Engineer: The target is a bacterial chorismate mutase. The site spans helical surfaces and the loop between them, and the binder is an antibody Fv.

Target: MDIEDWREKIDKVDTQILELINKRSEFSIKIGQIKVHNGIPIHSPEREKTIMKRMQKINSGPLSDDGVLRIFERIIDESRKLEKDIAKNKISNKEEG

Starting design: VH: EVQLQESGPSLVKPSQTLSLTCSVTGDSITSNIWSWIRKFPGNKLEYMGYISGMGHTFYHPSLKSRISITRDTSKNQYYLQLNSVTTEDTATYYCARSDGLYWGQGTSVTVSS VL: DIVLTQSPATLSVTPGDSVSLSCRASQSVYNHLHWYQQKSHESPRLLIKYISTRESGIPSRFSGSGSGTDFTLSINSVETEDFGMYFCQQSNKSPKTFGGGTKLEIK

Predicted structure:
């Protein structure tokens, strides 16, 4: 296999990664809606800790545990932003009309 | 230039809590992973744990019940707390950036009656 | 924990000799293997990162090689400033671990 063959394999995997990240984001939106409905705070430090602990535990490489930590911190940060946007929209939608 | 400096007591009695501070200049503790490492008599090095730029922690399993790593981002400092120390905790303690490029000078801690 | 076994424990050499220090991991650490030097009363100093990448300011007489579980630090023509402790360290899996060290001393 040459470099272009490997790049084609990476491109295919990148598409799957993006699909899964967006699916995860859809679930984060659903969770954010539930939190707003029930008056639950968006930030959940214990949940983030659980996610990080599990990801590092199941990590088989070649990414290091630090690498996995950095990737999931970015994923979680983006998910938190989506949940905050849901909270803002619900507040705005409850304004007098 | 990044600099790290440990501070804290050099002598702690058994069963007490060891508390150390790492002061960081030239870098933000919110942008990297920051570690505590110790060197025992006999030149054995042990990673104790870390705190990430987002505040997530990892602790060595053998220390998990006794260790806490925390931070104060407004002071750009992070901390080690090791509870219920014994003479086996006698070591030189280092703070370090996780990439290994920047270390504090080390602080010698003796656990003795 | 990934165990890193360094050998020999002590190397006694004359300045000008060339030496090789061994580090063996209990399981693959991929390329996440690094080498540190520690002289008396100093903090550890990163020499080589990711098996073979020399850190800025490290003399070219230091080089690293190996893969997977077997790694070597080579010092061509040892200088008097090189005497001290050498540690390998893996960053692949938490907890990160160090080898037991090799002491490089004057014969």
């Amino acid at each position: 296999m040459d470099i272009e063959d490997w790049r084609e394999k990476i491109d295919k995997v990148d598409t799957q990664i993006l699909e899964l990240i967006n699916k995860r984001s859809e679930f984060s939106i659903k969770i954010g809606q539930i939190k707003v409905h029930n008056g639950i705070p968006i930030h959940s430090p214990e949940r983030e800790k659980t996610i990080m602990k599990r990801m590092q535990k199941i990590n088989s490489g070649p990414l290091s545990d630090d690498g996995v930590l950095r990737i999931f911190e970015r994923i979680i940060d983006e998910s938190r932003k989506l949940e905050k946007d849901i909270a803002k929209n619900k507040i705005s939608n409850k304004e007098e009309g | 230039e990044v600099q790290l400096q440990e501070s804290g007591p050099s002598l702690v009695k058994p069963s007490q809590t060891l508390s150390l501070t790492c002061s960081v200049t030239g870098d933000s503790i919110t942008s990297n992973i920051w570690s505590w490492i110790r060197k025992f008599p006999g030149n054995k090095l042990e990673y104790m744990g870390y705190i990430s730029g987002m505040g997530h922690t990892f602790y060595h399993p053998s220390l998990k019940s006794r260790i806490s790593i925390t931070r104060d981002t407004s002071k750009n400092q992070y901390y080690l707390q090791l509870n219920s120390v014994t003479t086996e905790d006698t070591a030189t303690y280092y703070c370090a950036r996780s990439d290994g490029l920047y270390w504090g000078q080390g602080t010698s801690v003796t656990v003795s009656s | 924990d990934i165990v890193l076994t360094q050998s020999p424990a002590t190397l006694s050499v004359t300045p000008g000799d060339s030496v090789s220090l061994s580090c063996r991991a209990s399981q693959s650490v991929y390329n996440h293997l690094h080498w540190y030097q520690q002289k008396s009363h100093e903090s550890p100093r990163l020499l080589i990162k990711y098996i073979s990448t020399r850190e800025s300011g490290i003399p070219s007489r230091f080089s690293g090689s190996g893969s997977g579980t077997d790694f070597t630090l080579s010092i061509n023509s040892v200088e008097t400033e090189d005497f001290g402790m050498y540690f390998c360290q893996q960053s692949n899996k938490s907890p990160k671990t160090f080898g037991g060290g090799t002491k490089l001393e004057i014969k």

Analyst: Every structure and outcome here is a computational prediction, with no experimental measurement behind it. H: and L: mark the binder's heavy and light chains, unprefixed residues are the target's, and numbering is sequential along each chain. Each variant is built on and compared with the best design so far, the template.

Engineer: Would H:S52L be expected to bind less well than the template?

Analyst: Yes, weaker binding is predicted. H:S52, in CDR-H2, hydrogen-bonds to E73. Leucine is bulkier and has no hydroxyl to offer that carboxylate, which may explain the decline, though the variant cannot be placed reliably on the target.

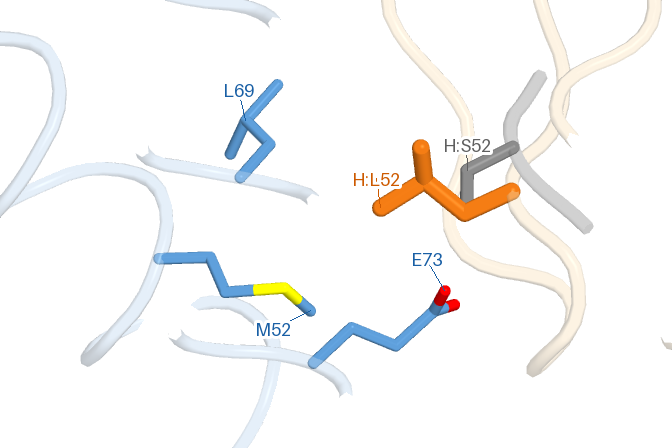
H:S52L beside M52, L69 and E73, with the old side chain gray, the new one orange and target residues blue. Throughout, dashed lines are the polar contacts of just the one model drawn; the description keeps to bonds found in a majority of the models.

Engineer: If L:K93H were adopted, would it be worth keeping?

Analyst: No, predicted binding declines sharply. L:K93, in CDR-L3, lies against D65, forms a salt bridge with it, and hydrogen-bonds to the backbone of Q56 and N59. Histidine's contacts are uncertain, but a shorter, mostly neutral side chain probably cannot do the same work.

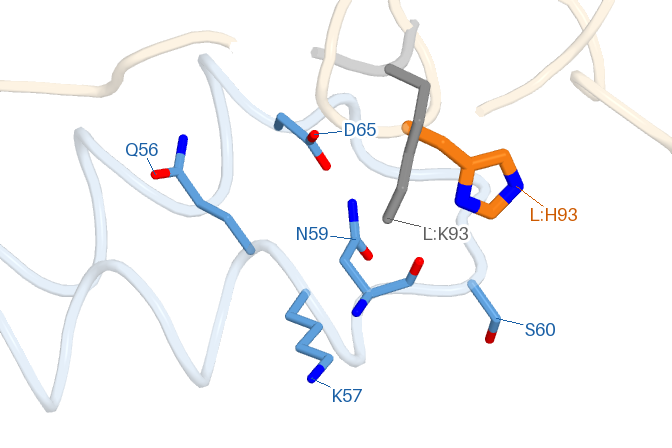
L:K93H with target residues Q56, K57, N59, S60 and D65.

Engineer: Is the predicted effect of H:Y50T on affinity positive, negative, or null?

Analyst: About null, as modelled. The CDR-H2 tyrosine hydrogen-bonds to Q56 and rests against L69, whereas threonine makes no lasting contact. However, H:F58 now meets both residues and H:S52 meets L69, which may compensate. The template keeps tyrosine.

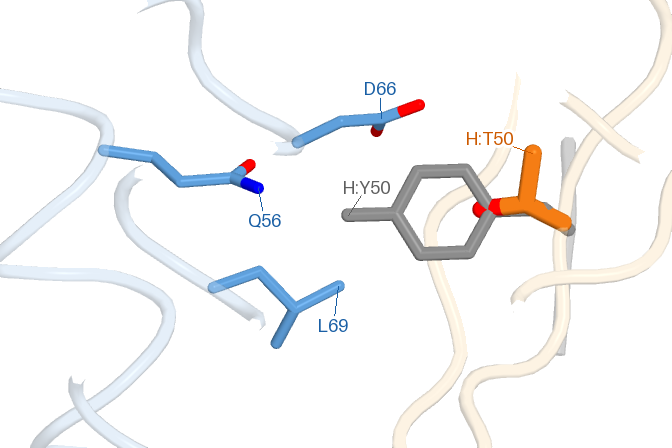
H:Y50T with target residues Q56, D66 and L69.

Engineer: Does binding survive H:S52Q intact?

Analyst: No, it is predicted to weaken greatly, and no dependable pose emerges. Glutamine could in principle donate a hydrogen bond to E73 as serine does, so polarity alone seems insufficient. Its length may be the problem.

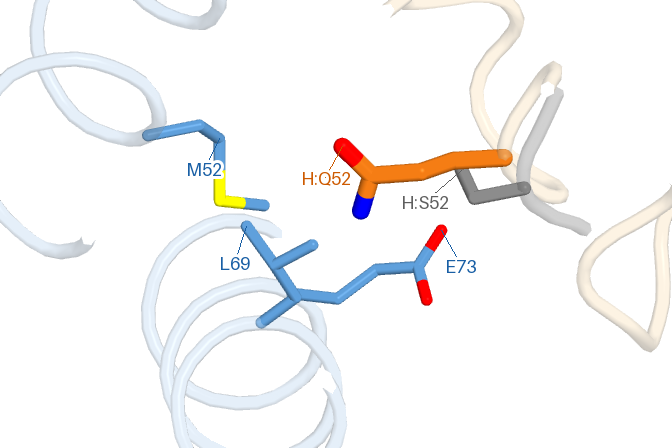
H:S52Q with target residues M52, L69 and E73.

Engineer: Is H:S98L likely to strengthen binding?

Analyst: No, it is predicted to be roughly neutral. This CDR-H3 position trades a hydrogen bond to D66 for packing against it, while H:I33 loses its own D66 contact. The hydrogen bond appears replaceable, but the template stays unchanged.

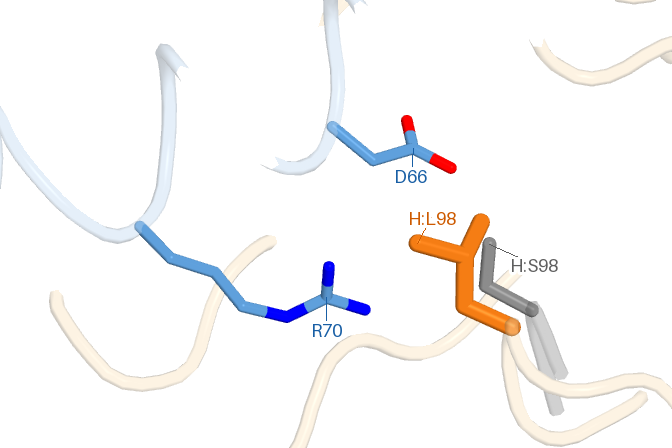
H:S98L with target residues D66 and R70.

Engineer: Characterise the combined effect of H:H56T, H:F58Y, H:S98L and L:T53Y.

Analyst: Unfavourable: computed binding suffers. H:H56, in CDR-H2, hydrogen-bonds to E48 and E73 and packs against both and M52. H:F58 only grazes Q56, H:S98 bonds to D66, and L:T53, in CDR-L2, has no stable contact. Losing the histidine is a plausible cause, but the new arrangement is unresolved and no mutation can be singled out.

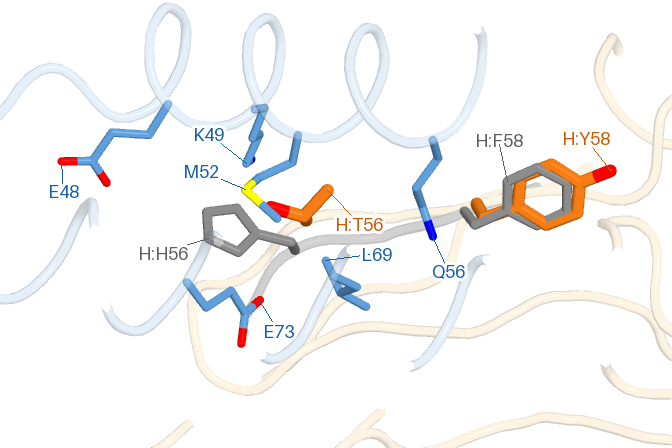
H:H56T and H:F58Y with target residues E48, M52, Q56 and E73.

Engineer: Would L:S91A be expected to bind less well than the template?

Analyst: No, better binding is expected, and this variant becomes the template. Serine and alanine at this CDR-L3 position both merely brush S64, so the contacts do not explain why removing the hydroxyl helps.

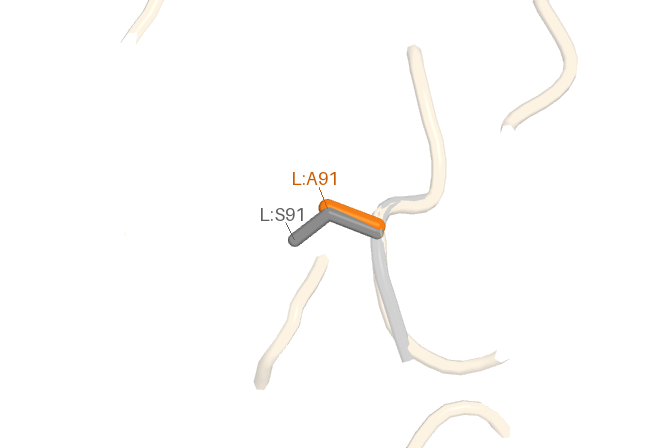
L:S91A, with no target residue near enough to draw.

Engineer: Would H:S52N be worth adopting?

Analyst: No, modelled binding falls steeply. In this template, serine sits against L69 as well as bonding to E73. Asparagine's placement is unclear, but even its modest extra bulk may be too much between those residues.

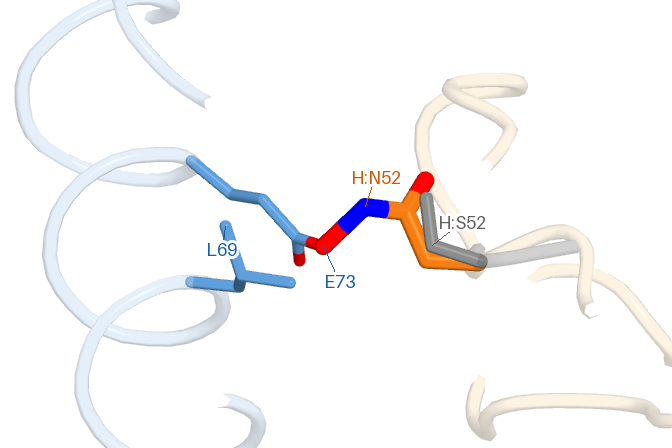
H:S52N with target residues L69 and E73.

Engineer: Together, are H:I33E, H:Y50F, L:S94K and L:K96I positive, negative, or null for predicted affinity?

Analyst: Strongly negative in the prediction, with no trustworthy pose. H:I33, in CDR-H1, packs against D66, L69 and R70, and H:Y50 bonds to Q56. In CDR-L3, the L:S94 backbone bonds to D65 and L:K96 forms a salt bridge with D66. The mutations remove the tyrosine hydroxyl, add bulk near D65, and put an acid near D66 while removing its positive partner. Repulsion could contribute, though the effects are inseparable.

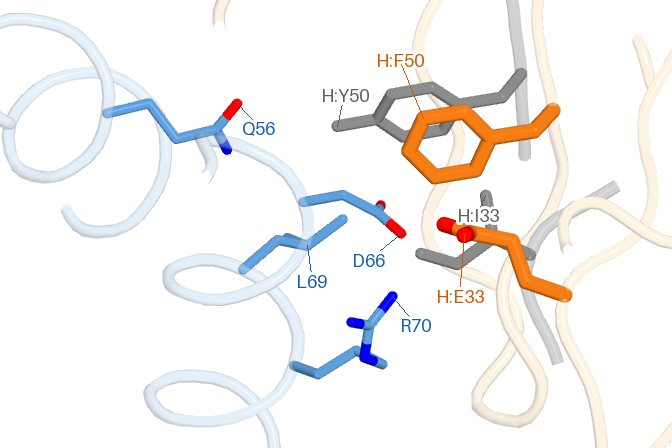
H:I33E and H:Y50F with target residues Q56, D66, L69 and R70.

Engineer: Does binding come through L:K93N intact?

Analyst: No, it is expected to be far weaker. Asparagine only skims D65, losing lysine's salt bridge and its hydrogen bonds to the Q56 and N59 backbone. As with histidine, this suggests the position needs reach and positive charge.

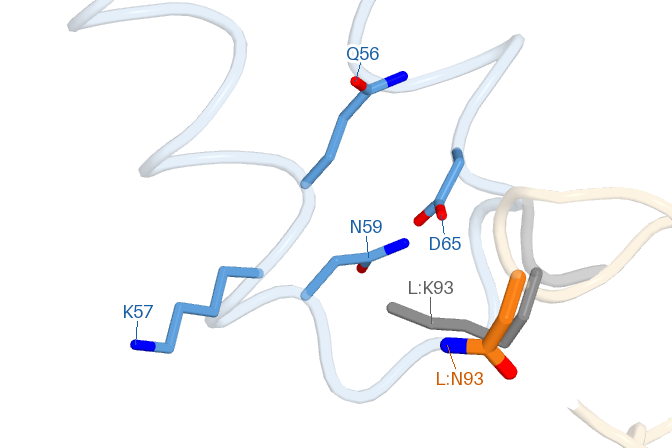
L:K93N with target residues Q56, K57, N59 and D65.

Engineer: Is H:I33L likely to tighten binding?

Analyst: No, the prediction is about neutral. Leucine keeps isoleucine's contacts with D66 and R70 but not L69. A similarly sized hydrophobic group seems adequate, and the template retains isoleucine.

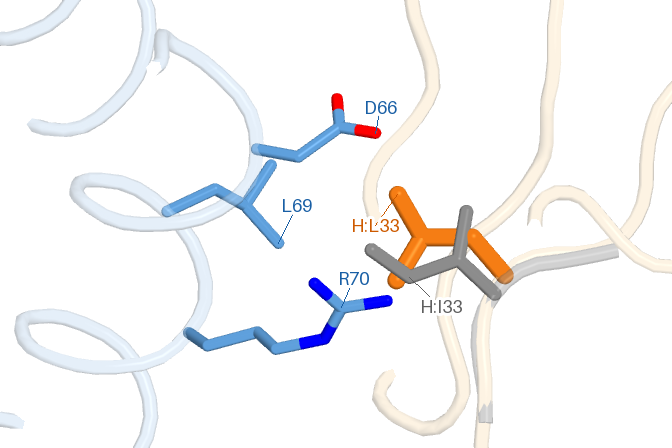
H:I33L with target residues D66, L69 and R70.

Engineer: Characterise the effect of combining H:Y50H, H:S52D, L:Y30K and L:S94K.

Analyst: Very unfavourable: predicted binding suffers badly, and the new contacts cannot be established. In the template, L:Y30 of CDR-L1 covers G61 and P62 and bonds to the S60 backbone, H:Y50 engages Q56 and L69, and L:S94 bonds to D65. The variant replaces both tyrosines, enlarges L:S94, and turns E73's partner H:S52 into an acid. Lost ring packing and like-charge repulsion are both plausible, but neither is isolated.

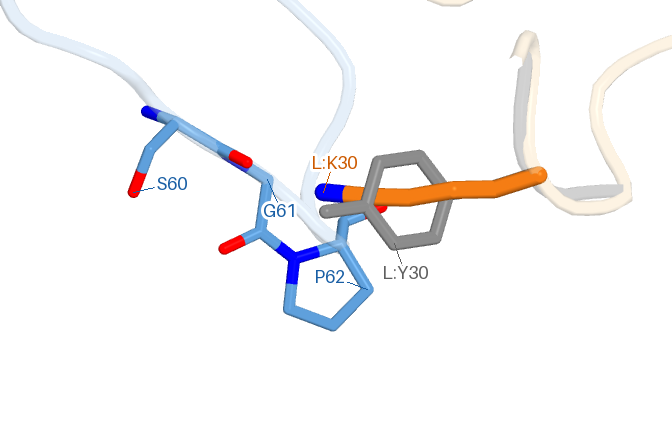
L:Y30K, overlaid on the template's pose, with target residues S60, G61 and P62.

Engineer: Is weaker binding predicted for L:N92K?

Analyst: No, better binding is predicted, making this the template. The CDR-L3 asparagine contributes only a backbone-to-backbone hydrogen bond with D65. Lysine keeps it, adds bonds to the G61 and L63 backbone, and lies along P62 and L63. Its long, amine-tipped chain probably suits the loop's carbonyls, outweighing the loss of the bond from L:K93 to N59.

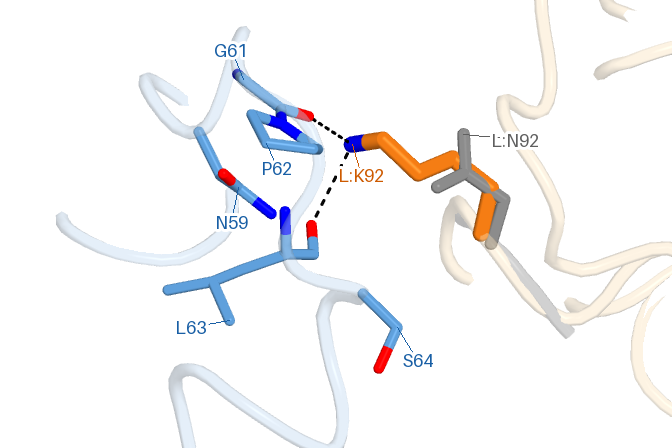
L:N92K with target residues N59, G61, P62, L63 and S64.

Engineer: If H:G53P, L:A91S, L:K93R and L:P95N were adopted together, would they be worth keeping?

Analyst: Yes, predicted binding improves, and all four enter the template, including the return to L:S91. L:R93 keeps the D65 salt bridge and Q56 backbone bond and regains the N59 bond, though it lacks lysine's packing against D65. H:P53, in CDR-H2, grazes E73 where glycine had no steady partner. L:S91 still just brushes S64, and L:N95 in CDR-L3, like the proline, makes no lasting contact.

Elsewhere, the H:M54 backbone gains a bond to E73, L:S94 gains one to Q56, and H:S52 settles against L69. H:H56 loses its E48 bond, and L:K92 its packing against P62 and L63. Arginine's broad set of donors and proline's stiffening of CDR-H2 may help, but the credit belongs to the group.

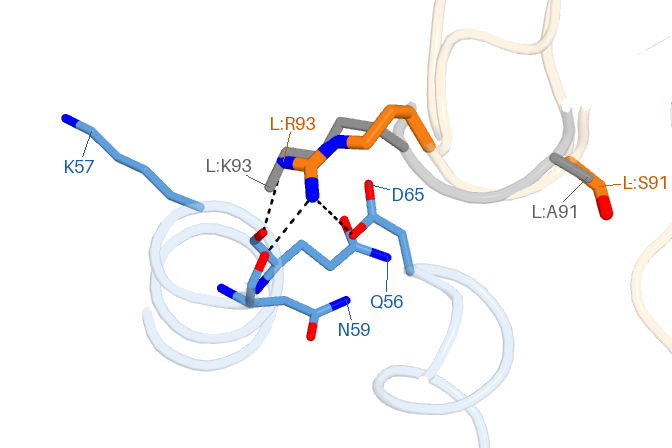
L:K93R and L:A91S with target residues Q56, K57, N59 and D65.

Engineer: Is H:S31A positive, negative, or null for predicted affinity?

Analyst: Essentially null, as computed. Neither residue at this CDR-H1 position holds a target contact. H:H56 recovers its bond to E48 without evident benefit, and the mutation is not carried forward.

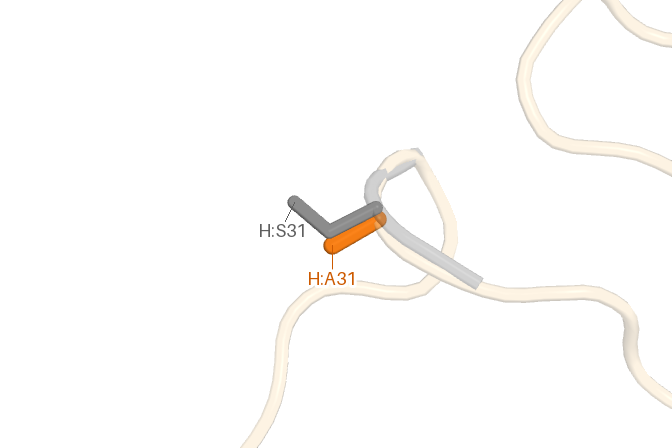
H:S31A, with no target residue within drawing range.

Engineer: Does binding survive H:P53E, H:H56V, L:Y30T and L:S94R intact?

Analyst: No, modelled binding weakens severely, leaving the pose uncertain. Glutamate puts negative charge where proline grazes E73, and valine cannot reproduce histidine's bond to that residue. Threonine lacks the ring covering G61 and P62, while arginine replaces a small residue bonded to Q56 and D65. Any of these could contribute.

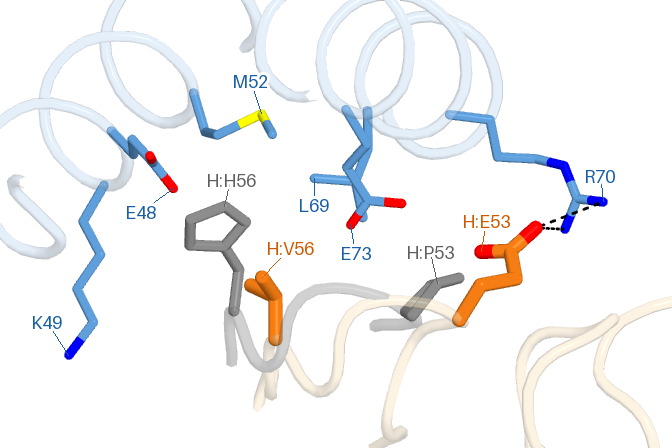
H:H56V and H:P53E with target residues E48, M52, R70 and E73.

Engineer: Is H:S52G likely to strengthen binding?

Analyst: No, it is predicted to weaken it. Glycine gives up serine's contacts with L69 and E73. H:M54 and H:H56 also lose their E73 bonds, although H:P53 now packs against it. Smallness alone seems insufficient, and serine's hydroxyl may organise the surrounding network.

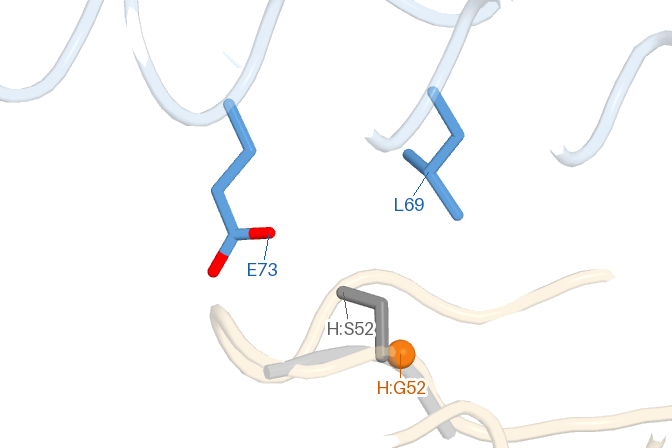
H:S52G with target residues L69 and E73.

Engineer: Which design is best overall?

Analyst: The one carrying H:G53P, L:N92K, L:K93R and L:P95N. It is predicted to bind far better than the start, with moderate confidence in its interface.

Final design: VH: EVQLQESGPSLVKPSQTLSLTCSVTGDSITSNIWSWIRKFPGNKLEYMGYISPMGHTFYHPSLKSRISITRDTSKNQYYLQLNSVTTEDTATYYCARSDGLYWGQGTSVTVSS VL: DIVLTQSPATLSVTPGDSVSLSCRASQSVYNHLHWYQQKSHESPRLLIKYISTRESGIPSRFSGSGSGTDFTLSINSVETEDFGMYFCQQSKRSNKTFGGGTKLEIK

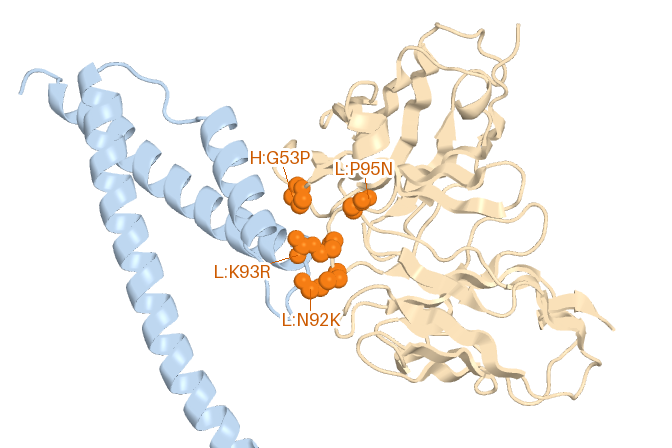
The final complex, with the target pale blue, the binder pale orange and side chains differing from the start as orange spheres.

Engineer: What does this target want from a binder?

Analyst: The predictions favour long, positive side chains in CDR-L3: L:K92 for the target loop's backbone, and arginine or lysine at L:93 for D65. L:K96 pairs with D66, though it is never changed alone. Around E73, they favour a small hydrogen-bond donor at H:52, where serine beats every replacement tried, supported by H:H56 and the H:M54 backbone.

L:Y30 and L:H32 hold the loop near P62, and L:S94 links Q56 and D65, but their individual importance is untested. There is some latitude for leucine at H:33 or H:98 and threonine at H:50. The predictions argue against enlarging H:S52 or removing its side chain, and against shorter, neutral residues at L:93. More tentatively, since the evidence comes from combined mutations, they discourage acids facing D66 or E73.